Designing a nanobody against a bacterial NIPSNAP domain-containing protein

Target sequence: MRDMSPLRERYLGDSLPIRLGGLAANLRRIRSFAVHESGGEAVVSLIEECKYFIEWTASEAPIDTAAQLVDLQVQLARWQHNWARIWSDPIGRQRLAEHSLAWSDRVLGLSGLLPSQDLQGNRPQTT

Starting nanobody sequence: EVQLVESGGGVVQPGGSLRLSCVASRIPLIVLDVAWYRQTPGNQRDWLATIDYGGSTTYADSVKGRFTVSRDNAKNTVYLQMNSLRPEDTALYYCRDGVFGYWGQGTLVTVSS

The two are predicted to dock like this:
């Protein structure tokens, strides 16, 4: 079992937007590895890391964001529980990659790191 | 959506040094992996070095020991320090966002006497 304390300390040292950006980036990395049959060990490791990121962050997020992070946590857990079946099936790998991409985009949107017409409320931020 | 801009290219003599910059807009570089590539006319882009979001670096054998990738998160910039330059290092140099897949426009490095 790996000691996750150094990763946790580094992760929690970032602001909430940056932490969510890192989660979105890892979900994109999952998609990138999942399109290759040889990427399975990397995907397993990244899924585990994403679950830790959510565990460490969700209680600090606004309630609507936290709810979506919980939905993502459930999806990650389902992938882990069904891993052998999903990974042995090319369609399963493709669906995992597609869902991970969609979750990446959704989490990136929740982070507020990118300007978006749909995500800009009454007070757009420019920096 | 992610926009990358390289700069710092120019003409340098063999044995010289040059530092390239890659500035990201919109997404902070701290969440990205960044890779440097180079391309000569008529050839594919060759991977040179990668720095991941955690700061770990990897290098192609052809540049290991001579090139160093680093980043400055306050300036949202990744650097490629190129030392002991050789004529075969002449190329168009690109940075690429290894997470979302966007490329910069490239900056030209010419190593000649």
């Amino acid at each position: 079992m790996r000691d996750m304390s150094p990763l946790r300390e580094r992760y929690l040292g970032d602001s909430l937007p940056i932490r969510l950006g890192g989660l979105a980036a890892n979900l994109r990395r999952i998609r990138s590895f999942a399109v290759h049959e040889s990427g399975g060990e990397a995907v397993v490791s990244l899924i585990e890391e994403c679950k830790y990121f959510i565990e460490w962050t969700a209680s600090e997020a606004p309630i609507d964001t936290a709810a979506q992070l919980v939905d993502l946590q459930v999806q990650l857990a389902r992938w882990q529980h069904n891993w052998a079946r999903i990974w042995s099936d090319p369609i399963g790998r493709q669906r995992l990659a597609e869902h991970s991409l969609a979750w990446s985009d959704r989490v990136l949107g929740l982070s507020g790191l990118l300007p978006s017409q749909d995500l800009q409320g009454n007070r757009p931020q420019t920096t | 959506e992610v926009q990358l801009v390289e700069s710092g290219g120019g003409v340098v003599q063999p044995g010289g040094s040059l530092r390239l910059s890659c500035v990201a807009s919109r997404i902070p570089l701290i969440v990205l992996d960044v890779a440097w590539y180079r391309q000569t006319p008529g050839n594919q882009r060759d991977w040179l070095a990668t720095i991941d979001y955690g700061g770990s670096t990897t290098y192609a054998d052809s540049v290991k020991g001579r090139f160093t990738v680093s980043r400055d998160n306050a300036k949202n910039t990744v650097y490629l320090q190129m030392n002991s330059l050789r004529p075969e290092d002449t190329a168009l140099y690109y940075c690429r966002d290894g997470v979302f897949g966007y490329w910069g426009q490239g900056t030209l490095v010419t190593v000649s006497s």

The site on the target is mostly helical. It includes a hydrophobic stretch formed by Ile18, Leu108, Leu113 and Leu114, the small residues Gly21, Gly22 and Ala25, and the positively charged Arg28 and Arg29. The starting nanobody, or binder, meets it mainly through its three CDR loops. Residues are numbered sequentially along each chain, not by an antibody scheme.

Every structure and binding outcome here is a computational prediction, with no laboratory measurement behind it. Each variant carries one or more swaps in the binder and is compared with the parent, the best design up to that point.

1. Q: Binder Leu32, in CDR1, only grazes the target's Arg29. What does L32F do? A: The variant is predicted to bind more weakly, and the parent stays. No reliable pose emerges, so contacts cannot explain the loss, though the rigid ring may fit the loop poorly.

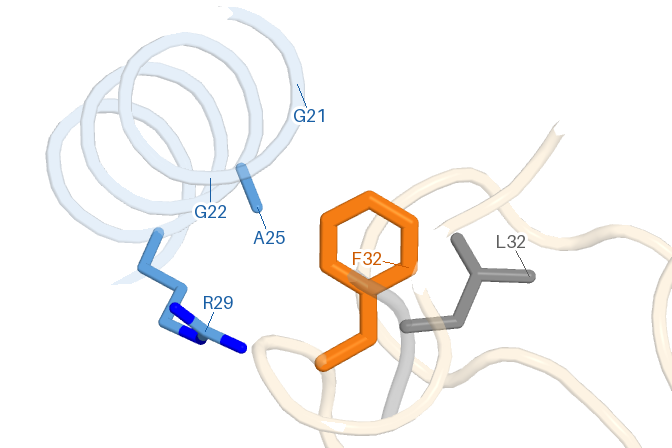
L32F near target Gly21, Gly22, Ala25 and Arg29, with the old side chain gray, the new one orange and target residues blue. The close-ups each come from a single predicted structure, whose polar contacts are dashed; a bond that most other predictions lack is treated as absent in the text.

2. Q: Binder Gly54, in CDR2, has no consistent contact with the target. How does G54F fare? A: Predicted binding is essentially unchanged, and the swap is not kept. Phe54 brushes target Glu49, whose carboxylate probably offers a hydrophobic ring little.

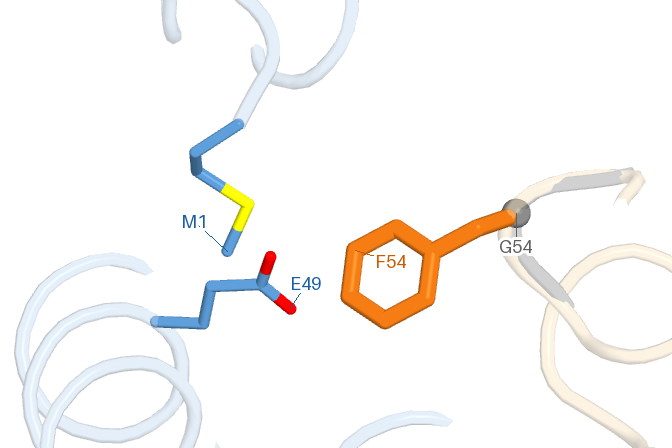
G54F near target Met1 and Glu49, with the old binder laid onto the new pose.

3. Q: In CDR1, Ile30 lightly touches target Asp14 and Ile18. What follows from I30R? A: A large predicted gain makes this the new parent. Arg30 forms a salt bridge with Asp14, and binder Arg26 gains a hydrogen bond to the backbone of target Leu113. These bonds may help, but so might removing a branched hydrophobic side chain from beside an acid.

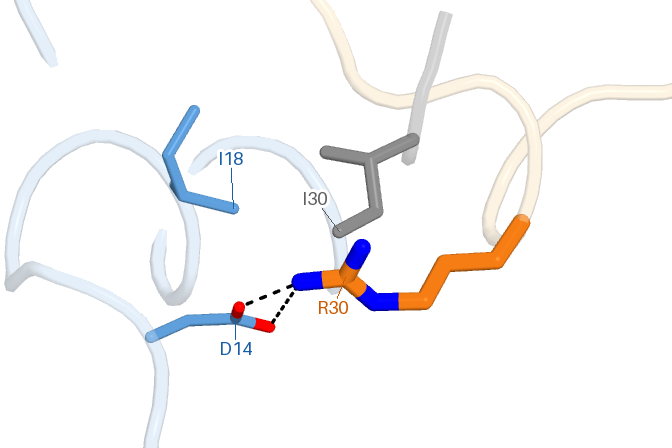
I30R with target Asp14 and Ile18.

4. Q: Val31 of CDR1 rests on target Gly22, and its backbone hydrogen-bonds to target Arg29. What is the effect of V31I? A: The variant is predicted to bind more tightly and becomes the parent. Ile31 keeps the hydrogen bond and covers Gly21 as well as Gly22. Glycines leave a shallow hollow on a helix, which the extra carbon probably fills better.

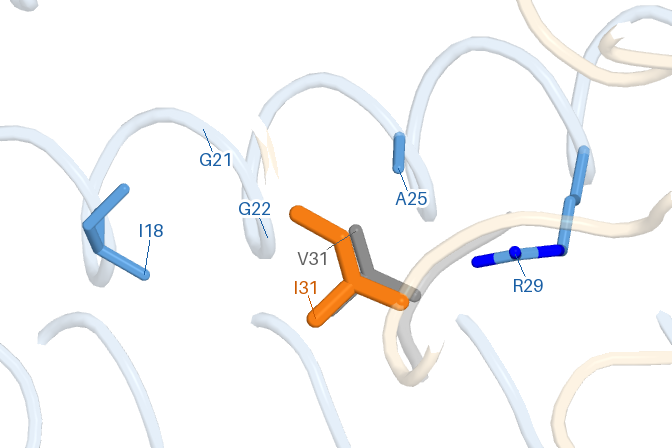
V31I with target Ile18, Gly21, Gly22, Ala25 and Arg29.

5. Q: Binder Gly54 still has no steady partner on the target. What happens with G54K? A: The calculation favors the swap, and it is carried forward. Lys54 makes a salt bridge with target Glu49. Since phenylalanine made no difference here, the benefit likely comes from complementary charge more than added size.

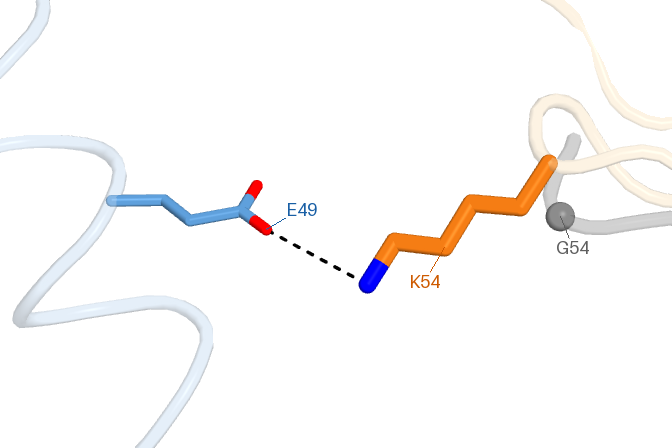
G54K with target Glu49.

6. Q: Phe100, in CDR3, lies against target Ala24, Ala25, Arg28 and Leu108. How does F100Y compare? A: The prediction is about level, so the parent stands. Tyr100 holds on to Arg28 and Leu108 but loses the alanines. Meanwhile, binder Pro28 gains packing on target Leu113, and the backbone of binder Val99 hydrogen-bonds to target Arg28. These changes may roughly cancel.

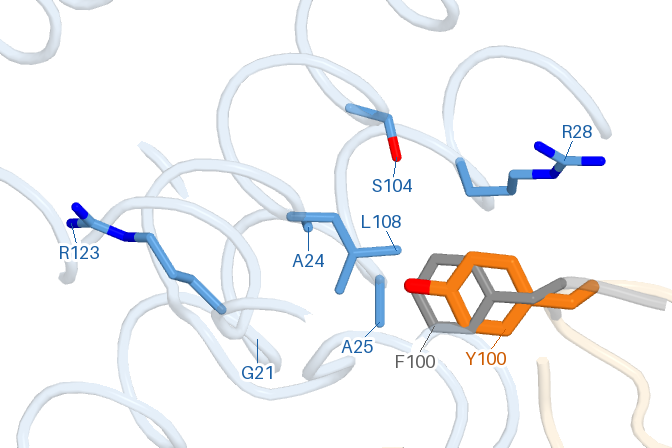
F100Y among target Gly21, Ala24, Ala25, Arg28, Ser104, Leu108 and Arg123.

7. Q: Binder Arg30 pairs with target Asp14, Thr58 in CDR2 makes no lasting contact, and Phe100 sits as before. What do R30A, T58N and F100Y do together? A: They bring a predicted gain, and all three enter the parent. The pose shifts, with Ala30 just reaching target Ile18 and Asn58 finding no steady partner. Tyr100, Pro28 and Val99 make the contacts seen in variant 6, and binder Ile31 adds target Ala25. F100Y alone was neutral, and no single swap can take the credit, but the Asp14 salt bridge is evidently dispensable in this combination.

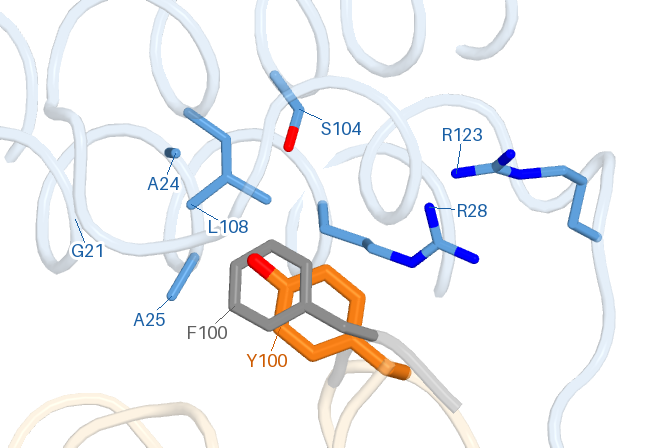
F100Y, one of this variant's swaps, among target Gly21, Ala24, Ala25, Arg28, Ser104, Leu108 and Arg123.

8. Q: Tyr53, in CDR2, leans on target Arg29 and hydrogen-bonds to target Glu49. Where does Y53R lead? A: It leads to a large predicted loss and is dropped. Arg53 forms a salt bridge with Glu49 and still lies against Arg29, placing two positive charges together. That repulsion, along with losing the ring, probably outweighs the new bridge.

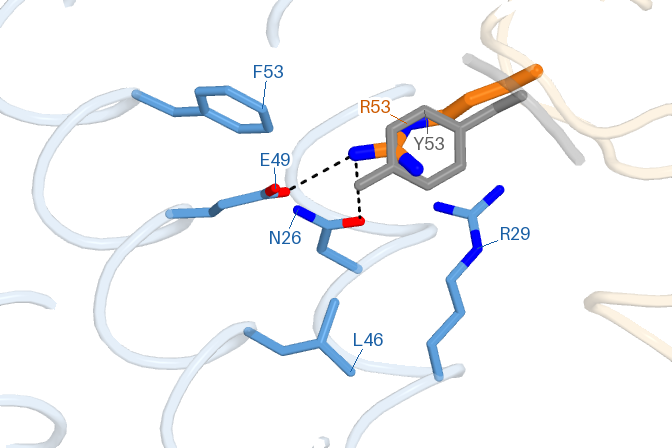
Y53R with target Asn26, Arg29, Leu46, Glu49 and Phe53.

9. Q: Arg26 of CDR1 now only skims target Leu113 and Leu114. What comes of R26Y? A: Predicted binding hardly moves, and Arg26 stays. Tyr26 skims the same leucines, suggesting that this position is too peripheral for its side chain to matter much.

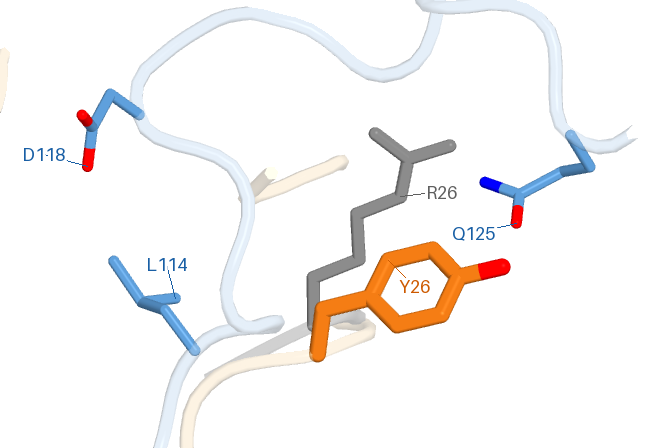
R26Y near target Leu114, Asp118 and Gln125.

10. Q: Binder Tyr100 sits against target Arg28 and Leu108. What does Y100D change? A: The calculation strongly disfavors it and finds no dependable pose, so Tyr100 remains. Aspartate could in principle pair with arginine, but it is probably too short and polar to replace a ring that covers both the arginine and the leucine.

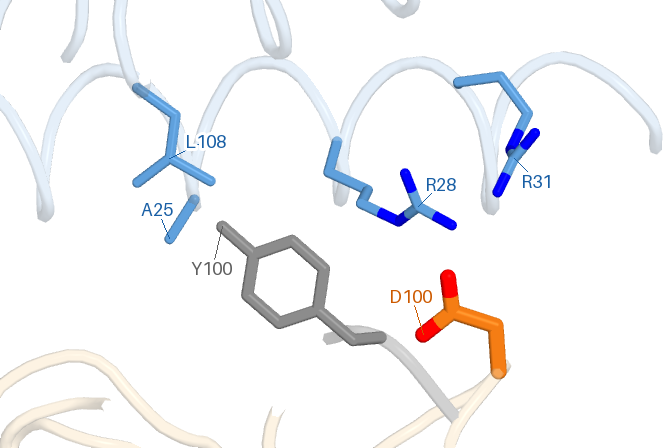
Y100D laid onto the earlier design's pose, with target Ala25, Arg28, Arg31 and Leu108.

11. Q: With that same tyrosine on target Arg28 and Leu108, how does Y100K fare? A: This variant is predicted to bind far more weakly and is set aside, again without a trustworthy pose. Lysine might repel Arg28, but losses with both charges point to the missing aromatic ring as the shared cause.

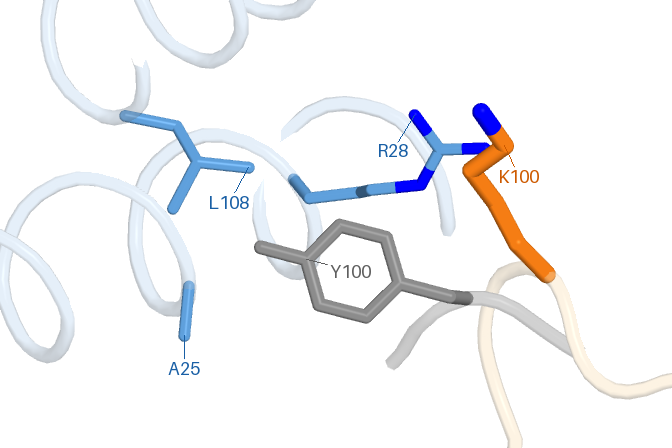
Y100K laid onto the earlier design's pose, with target Ala25, Arg28 and Leu108.

12. Q: Pro28, in CDR1, nestles against target Ile18 and Leu113. What is the result of P28D? A: The predicted loss is large, and the parent is unchanged. The binder cannot be placed with confidence. Plausibly, aspartate puts a charge against hydrophobic side chains while removing proline's restraint on the loop.

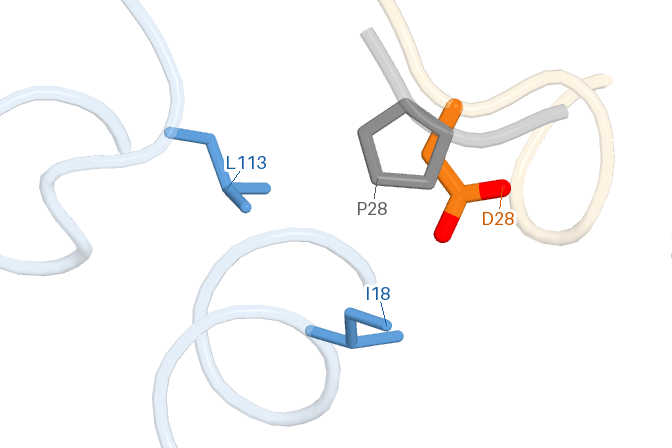
P28D laid onto the earlier design's pose, with target Ile18 and Leu113.

13. Q: Binder Arg26 grazes target Leu113 and Leu114, Tyr53 engages target Arg29 and Glu49, and Lys54 bridges to Glu49 while lying near target Arg2. What about R26K, Y53K and K54L together? A: The set is heavily disfavored by the calculation and is discarded. In a shifted pose, Lys26 brushes Leu113 and Leu54 meets target Leu7. Lys53 bonds to target Asn26 and Glu49 but sits near the like charge of Arg29. Binder Ile27 loses target Leu114, and Val99 loses its backbone hydrogen bond. The repulsion echoes variant 8, although the blame cannot be assigned to one swap.

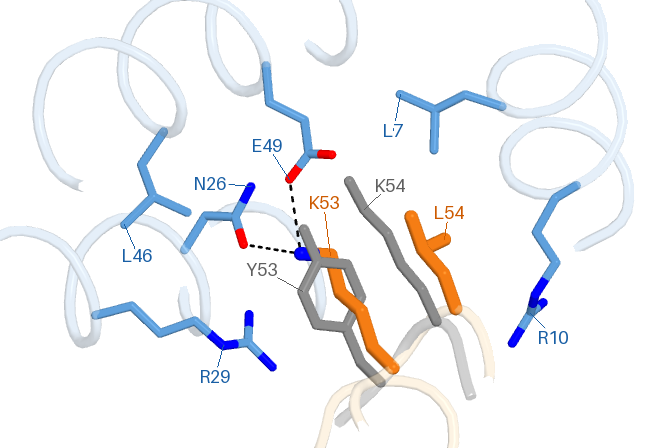
Y53K and K54L with target Leu7, Arg10, Asn26, Arg29, Leu46 and Glu49.

14. Q: Binder Pro28 contacts target Ile18 and Leu113. How does P28L compare? A: Binding is predicted to be much weaker, so proline stays. The pose moves, Leu28 reaches only Ile18, and binder Ile31 slips off target Ala25. Hydrophobicity alone seems insufficient. Taken with P28D, this suggests that proline's compact shape or backbone rigidity matters.

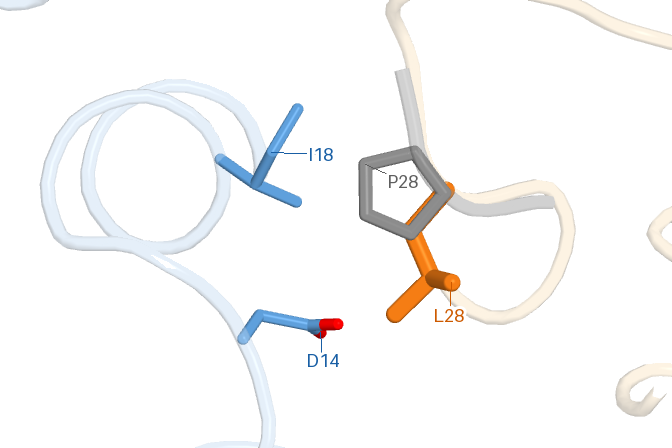
P28L near target Asp14 and Ile18, with the old binder laid onto the new pose.

15. Q: Ile27 of CDR1 rests on target Leu114. Binder Ile31 covers target Gly21, Gly22 and Ala25 and bonds through its backbone to Arg29, while Tyr53 meets target Arg29 and Glu49. What do I27S, I31T and Y53I do? A: They give a large predicted loss with no credible pose, and none is kept. Two hydrophobic side chains become smaller and polar, and the tyrosine's ring and hydroxyl disappear. Any of these could contribute.

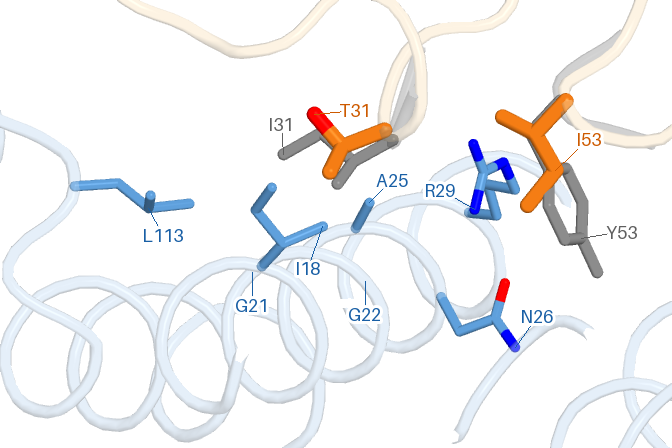
I31T and Y53I laid onto the earlier design's pose, with target Ile18, Gly21, Gly22, Ala25, Asn26, Arg29 and Leu113.

16. Q: Val99, in CDR3, fits against target Ala25 and Arg28, with a backbone hydrogen bond to the latter. What happens with V99Y? A: The calculation disfavors it by a wide margin, and valine remains. Without a reliable pose the cause is uncertain, but tyrosine may be too bulky for a spot so close to the helix.

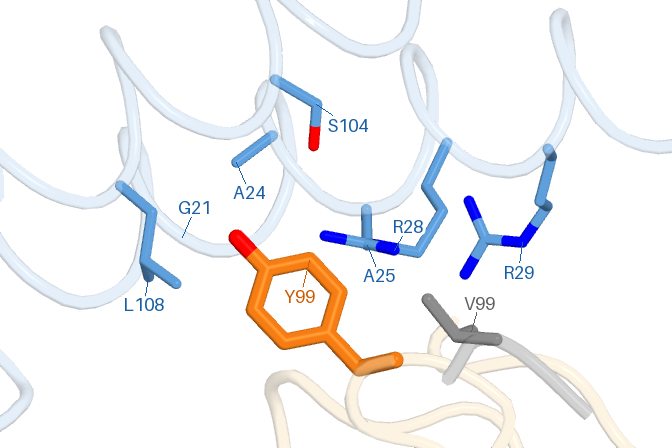
V99Y with target Gly21, Ala24, Ala25, Arg28, Arg29, Ser104 and Leu108.

17. Q: Binder Ile27 contacts target Leu114, Asp33 of CDR1 forms a salt bridge with target Arg29, and Tyr53 touches Arg29 and Glu49. What follows from I27L, D33A and Y53S? A: The variant is predicted to bind much more weakly, and the parent is retained. No convincing pose is found. Stripping both the acid and the ring from Arg29 is a plausible cause, though the swaps are not tested separately.

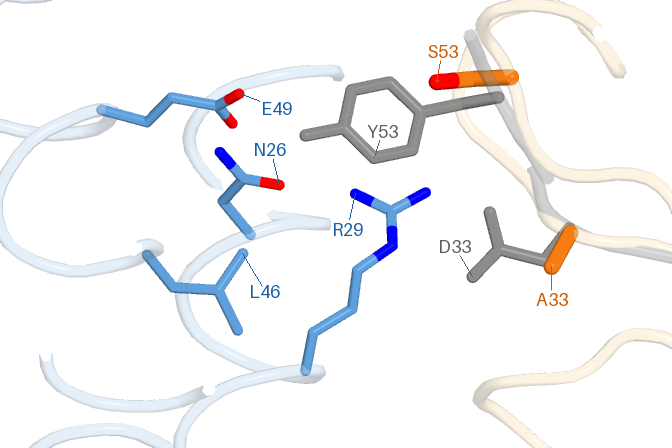
Y53S and D33A laid onto the earlier design's pose, with target Asn26, Arg29, Leu46 and Glu49.

The best design overall is variant 7, which differs from the start by I30A, V31I, G54K, T58N and F100Y. It is predicted to bind far more tightly than the starting nanobody, and its interface is modelled with confidence.

Final sequence: EVQLVESGGGVVQPGGSLRLSCVASRIPLAILDVAWYRQTPGNQRDWLATIDYKGSTNYADSVKGRFTVSRDNAKNTVYLQMNSLRPEDTALYYCRDGVYGYWGQGTLVTVSS

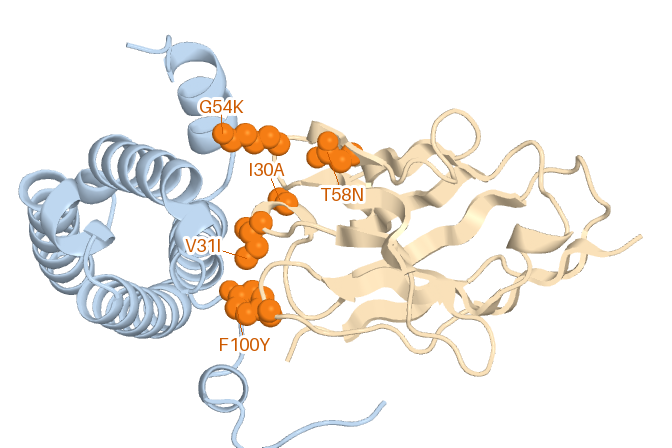
The whole final complex, with the target pale blue, the binder pale orange and side chains that differ from the start shown as orange spheres.

Against this target, the predictions favor close hydrophobic packing flanked by well-matched charges. In CDR1, that means Pro28 on target Ile18 and Leu113, and Ile31 over target Gly21, Gly22 and Ala25. In CDR3, it means a compact Val99 against target Ala25 and Arg28, and phenylalanine or tyrosine at 100 across target Arg28 and Leu108. In CDR2, Tyr53 spans target Arg29 and Glu49, while Lys54 pairs with Glu49. Binder Ile27 on target Leu114 and Asp33 on target Arg29 complete the interface, though neither is varied alone. Binder positions 26 and 30 appear more tolerant.

The predictions argue against replacing Pro28, putting a large ring at 32 or 99, or placing a charged side chain at 100. They also disfavor a positive charge at 53, where a salt bridge to target Glu49 comes with likely repulsion from Arg29.